# Shaping a minibinder against a SixA phosphatase

The target, a SixA phosphatase family protein from Flammeovirgaceae: MKQVYLIRHAKAEKVFSGFSDFERTLSQKGIFDATRLGGALKQKKVHFDKLYFSPALRTTQTAELLQEQMSLSTGIMEEVPMIYNSSAASLYRFLCQLNDQENVVGIVGHNPALTHFLEFITCEEGIHFPTSGCVQVQFDVSGWEEIMQGLGEIKSMEGMG

The starting design, an 85-residue minibinder: DDDDDDDDDDELEEDEFFNSKIIRYFKKRFKSILKELEEAEDEDEEEEVREKLRELLREIREDVPERIMLPILSAFYILYKRRLR

Predicted starting complex, target first:
């Protein structure tokens, strides 16, 4: 059995033209919401074998707040550059390549890729991923390379409403 | 090919949108794997077929252009959705 927690970064500050999108930091509301998400996941006793995150500052900060709230080891935190400009296809490919010893993983990323991937892998429609939203998807498979469209079952949602 | 129960679907408008003998090729291979899974008599036979499935999926991820990969997987979904019902 394999599980992925799909997590959209928390709310970031807006910047004027001339500033890098990559360097946008979390707003005060974003910090509060990411901290609250981490607390909720800790209370549910969620454990990650790996927490993967985009290198953008807003996704890194979101992942770090989750790490702090959930008391995650530094050894399970992994930055993955491809998540910054991902698509449903590239996220699918990334997930299929994971080590099968990793049974529960988190991915901190961006829309629209997260929404498109979620709709692809579960065949659910009309799901919107807000900032700090988290969707737990479970696959009844023995290995990550066996996942296919429609095999994902949504088991829980946090911050989606 | 002489027993082409699914070939009637190939005359639908989706052939115009997918533009691909390649999608048909992978669809037939997946259909064969699904049939072998149904016919497997023990865990060893099932694992042999699952390895064929893993190899097929790996080929799609590594060797097929990205723009065609999702359409192929969607064709697979339609096939196994039919068998689950």
């Amino acid at each position: 059995m394999k599980q992925v927690y799909l997590i959209r970064h928390a709310k970031a500050e807006k910047v004027f033209s001339g500033f890098s999108d990559f360097e946008r930091t979390l707003s005060q509301k974003g910090i509060f919401d990411a901290t609250r998400l981490g607390g909720a996941l800790k209370q549910k006793k969620v454990h990650f074998d790996k927490l993967y995150f985009s290198p953008a500052l807003r996704t890194t900060q979101t992942a770090e707040l989750l790490q702090e709230q959930m008391s995650l080891s530094t050894g399970i935190m992994e930055e993955v550059p491809m998540i910054y400009n991902s698509s449903a296809a590239s996220l699918y490919r990334f997930l299929c390549q994971l080590n099968d010893q990793e049974n529960v993983v988190g991915i901190v990323g961006h829309n629209p890729a997260l929404t498109h991937f979620l709709e692809f892998i579960t065949c659910e429609e009309g799901i919107h991923f807000p900032t700090s939203g988290c969707v737990q998807v479970q696959f009844d498979v023995s290995g990550w390379e066996e996942i296919m469209q429609g095999l994902g079952e949504i088991k829980s949602m946090e911050g989606m409403g | 090919d002489d027993d082409d129960d699914d070939d009637d679907d190939d005359e639908l408008e989706e052939d115009e949108f997918f533009n691909s003998k390649i999608i048909r090729y992978f669809k037939k291979r997946f259909k064969s794997i699904l049939k072998e899974l149904e016919e497997a008599e023990d865990e060893d036979e099932e694992e042999e077929v699952r390895e064929k499935l893993r190899e097929l999926l790996r080929e799609i991820r590594e060797d097929v252009p990205e723009r065609i990969m999702l359409p192929i997987l969607s064709a697979f979904y339609i096939l196994y959705k039919r068998r689950l019902r």

The site combines a largely hydrophobic patch (target A89, Y92, C96 and F120), the charged R93, E145 and E146, and a loop running from M148 to L151. The binder meets it mainly with helices 2 and 3 and the loop between them.

All structures here are models, and every effect on binding is a computed judgment of the interface, not a measurement. Each variant is compared with the working design, the best so far. Mutations always refer to binder residues.

## 1. Y80R

Y80R is predicted to stabilize the complex greatly. On helix 3, arginine does what tyrosine did: it lies against target M148 and L151 and hydrogen-bonds to the Q149 backbone. Its long, flexible chain and donor-rich tip may suit this loop better, but the contacts, with only a new one between binder L70 and target A88, do not explain so large a gain. Y80R enters the working design.

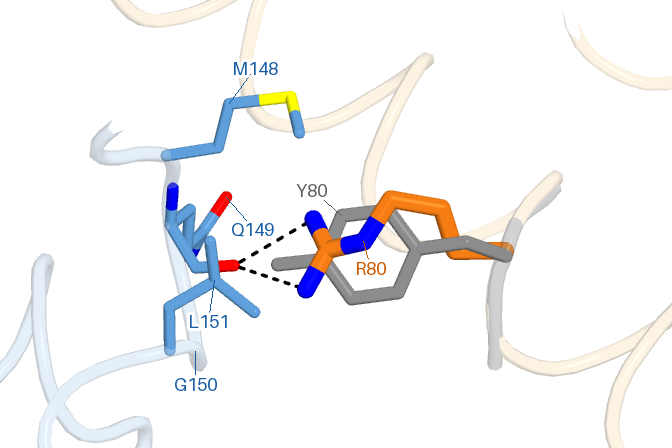
Y80R beside target M148, Q149, G150 and L151, with the old side chain gray, the new one orange and the target's residues blue. Here and below, any dashes link polar atoms that lie close in one sampled model; a bond that most other predictions lack is treated as absent in the text.

## 2. L53Q and F76M

Together, L53Q and F76M have an essentially neutral predicted effect. Position 53 on helix 2 and position 76 on helix 3 only graze target M148, before and after, which may be why they tolerate these changes. Binder S74 loses its backbone hydrogen bond to target Q149 at no evident cost. Neither mutation is kept.

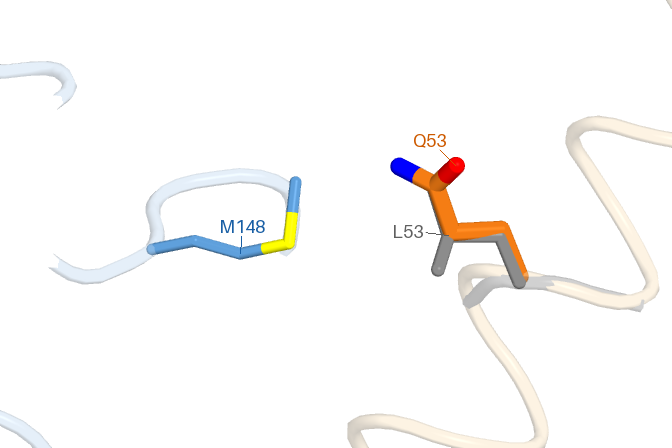
L53Q beside target M148.

## 3. E66I and F76S

The predicted effect of E66I with F76S is strongly negative, and the model can no longer place the binder reliably. Isoleucine cannot make the salt bridge that loop residue E66 forms with target R93. Serine removes bulk that may support helix 3, since methionine was tolerated there. Either change could be responsible, and both are dropped.

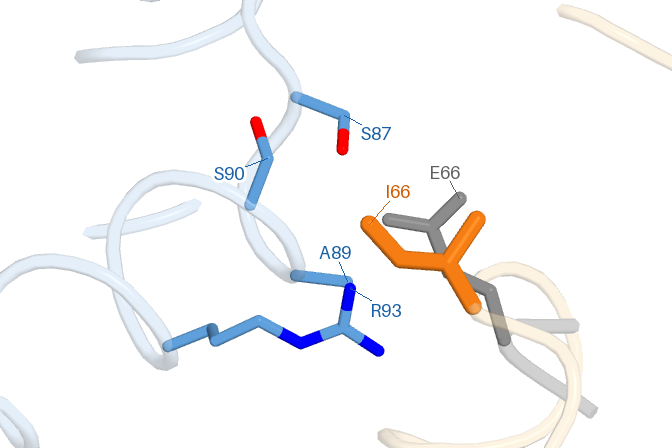
E66I near target S87, A89, S90 and R93.

## 4. R61I and L73M

Combining R61I with L73M is predicted to stabilize the complex. On helix 2, I61 gives up arginine's salt bridge and hydrogen bond to target E145. It keeps the contacts with Y92 and C96 and the backbone hydrogen bond to R93, and adds packing against R93 and Q97. On helix 3, M73 retains target Y92 and F120 and also reaches M148.

Nearby, binder V64 gains a backbone hydrogen bond to target R93, while binder E66 and M69 shift away from A89. Broader nonpolar packing plausibly outweighs the lost charge pair, though neither mutation can be credited alone. Both are carried forward.

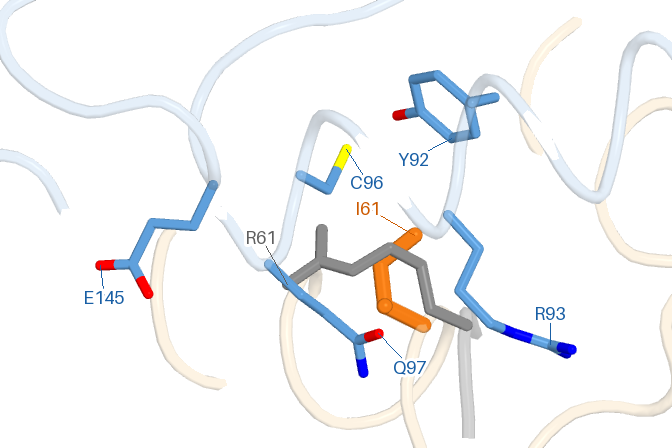
R61I among target Y92, R93, C96, Q97 and E145.

## 5. M69L

For M69L, the predicted effect is positive. Both side chains rest on target Y92 and R93 from helix 3, so contacts alone do not account for the gain. Leucine is less flexible and may fill the space at a smaller entropic cost. Binder E66 returns to target A89 and loses its R93 salt bridge, which suggests that this bridge is dispensable. M69L joins the working design.

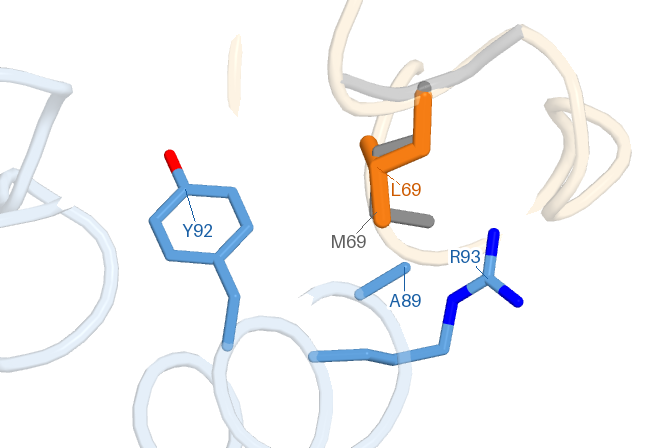
M69L beside target A89, Y92 and R93.

## 6. R24S and F30Y

R24S and F30Y leave predicted stability about where it was. Both lie on helix 1. Position 24 has no lasting contact with the target, and tyrosine at 30 merely brushes target M148, as phenylalanine does in the working design. Preserving the ring may be what makes that swap harmless. The pair is not adopted.

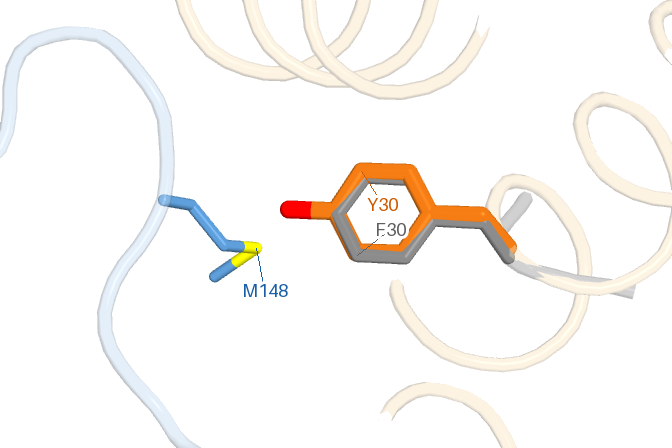
F30Y near target M148.

## 7. E66L

E66L makes no appreciable predicted difference. In the binder's loop, leucine keeps glutamate's contacts with target A89 and S90 and adds R93, while binder L69 loses touch with R93. One contact seems to replace another, and the charge at 66 appears unnecessary here. The working design retains E66.

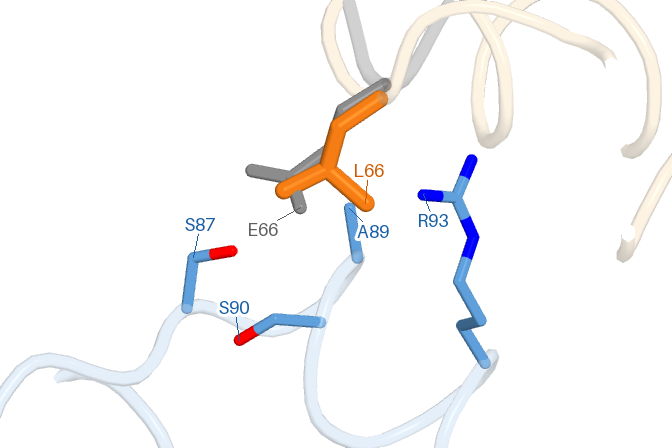
E66L near target S87, A89, S90 and R93.

## 8. P65F and R80L

P65F plus R80L is predicted to destabilize the complex severely, leaving no trustworthy binding arrangement. P65 hardly reaches target R93, but its rigid ring may shape the loop before helix 3. Leucine at 80 lacks the side-chain donor that both tyrosine and arginine can offer the target Q149 backbone. The two explanations cannot be separated, and the variant is set aside.

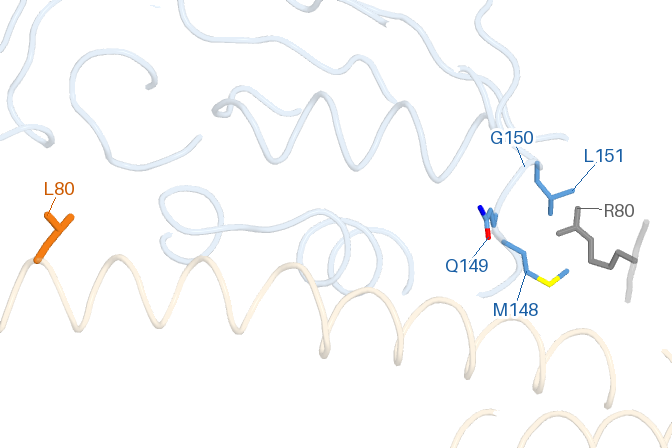
R80L near target M148, Q149, G150 and L151, with the variant laid onto the earlier design's pose.

## 9. D2V and E66L

With D2V and E66L, the predicted effect is neutral. Position 2, in the acidic N-terminal tail, makes no stable target contact as either residue. L66 again picks up target R93 as binder L69 releases it, repeating the exchange in variant 7. Neither change is retained.

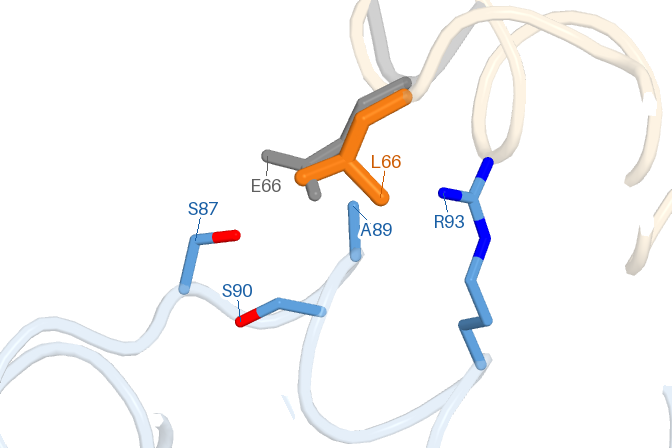
E66L with target S87, A89, S90 and R93.

## 10. L57Q and L69M

L57Q with L69M has a large negative predicted effect. On helix 2, Q57 still touches target M148 but trades leucine's packing on E146 for hydrogen bonds to the E145 and I147 backbone. M69 keeps target Y92 and R93, and the salt bridge from binder E66 to R93 returns.

Undoing variant 5 probably explains part of the loss. Glutamine may add to it, because burying an amide costs hydration that new hydrogen bonds need not repay. Both mutations are discarded.

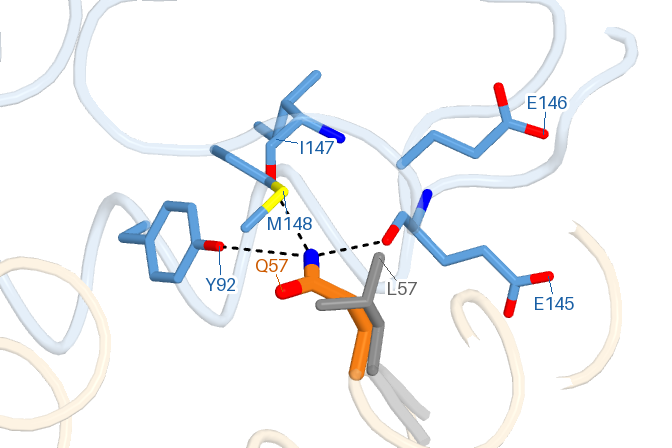
L57Q among target Y92, E145, E146, I147 and M148.

## 11. F30S

On its own, F30S is predicted to destabilize the complex greatly, and the binder's placement becomes uncertain. The marginal contact between F30 and target M148 hardly explains this. Since tyrosine is tolerated and serine is not, the large ring on helix 1 may brace the binder's own fold. F30 stays.

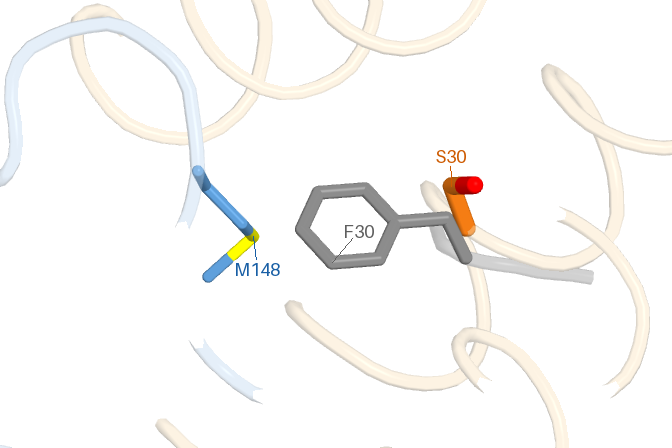
F30S near target M148.

## 12. D2V

Taken alone, D2V neither stabilizes nor destabilizes the predicted complex noticeably. In agreement with variant 9, the tail stays clear of the target whether this residue is charged or nonpolar. D2 remains.

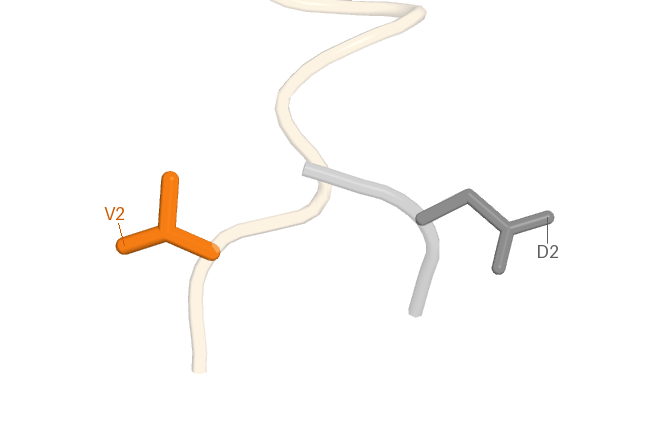
D2V, with the old binder laid onto the new pose and no target residue close enough to draw.

## 13. E14A

The predicted effect of E14A is negligible. Alanine suits a helix, and this helix 1 position has no consistent partner on the target, so removing its charge presumably costs little. The working design is unchanged.

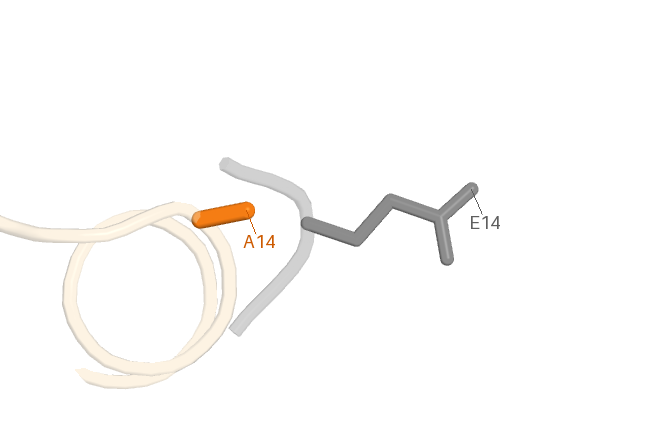
E14A, with no target residue close enough to draw.

## 14. I61V and L69K

Pairing I61V with L69K is predicted to be strongly destabilizing, and no dependable pose emerges. Both original residues cover target Y92 and R93. Valine offers less surface than isoleucine, while lysine would bring a positive charge next to R93. The charge is a plausible cause, but it is not tested alone. Neither mutation is kept.

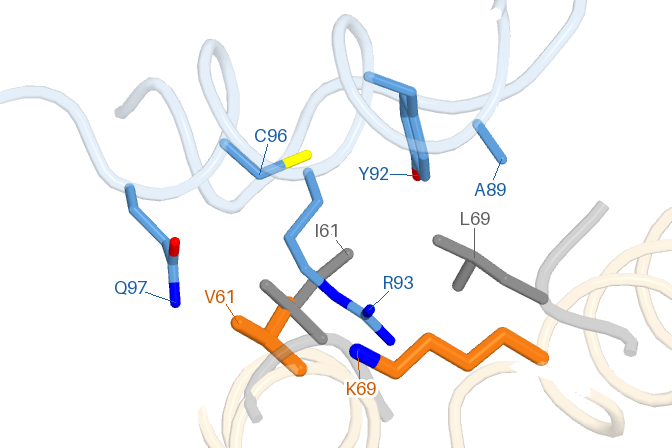
I61V and L69K near target A89, Y92, R93, C96 and Q97, with the variant laid onto the earlier design's pose.

## 15. F30L and Y77W

For F30L with Y77W, the predicted effect is sharply negative, with the binder's position again unresolved. Leucine removes the ring at 30, as serine did. Tryptophan may crowd the spot where Y77, on helix 3, meets target C123 and Q149. The blame cannot be divided, and both are dropped.

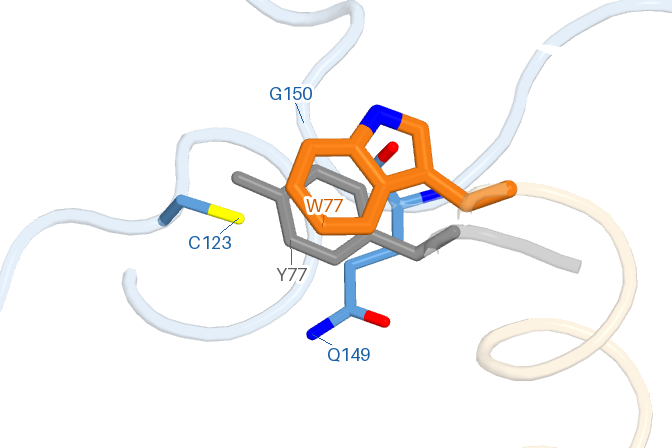
Y77W beside target C123, Q149 and G150.

## What this target wants

The best design comes from variant 5 and carries R61I, M69L, L73M and Y80R. Its interface is modelled with confidence, and it is predicted to be far more stabilizing than the starting one.

Its sequence: DDDDDDDDDDELEEDEFFNSKIIRYFKKRFKSILKELEEAEDEDEEEEVREKLRELLREIIEDVPERILLPIMSAFYILRKRRLR

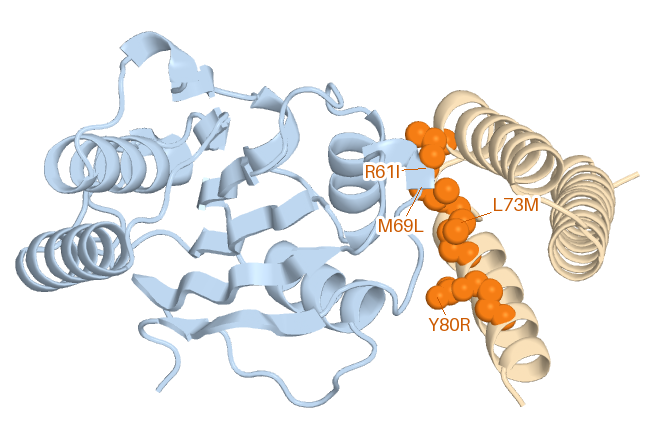
The whole final complex, with the target pale blue, the binder pale orange and side chains that differ from the start as orange spheres.

The predictions favor a nonpolar center, with binder I61, L69, L70 and M73 gathered around target Y92 and L57 against E146 and M148. At the target's loop, they favor arginine over tyrosine at binder position 80, packing on M148 and L151 and hydrogen-bonding to the Q149 backbone. Binder Y77 and S74 also meet Q149, and R54 and R58 pair with target E146 and E145, although the value of these contacts is never isolated. Binder positions 2, 14 and 66 accept nonpolar replacements without benefit.

The clearest thing to avoid is serine at binder position 30, where an aromatic ring appears to matter despite little target contact. Paired mutations also argue, less directly, against polar or charged residues at 57 and 69, a small one at 76, a bulkier one at 77, and losing proline at 65 or the hydrogen-bond donor at 80.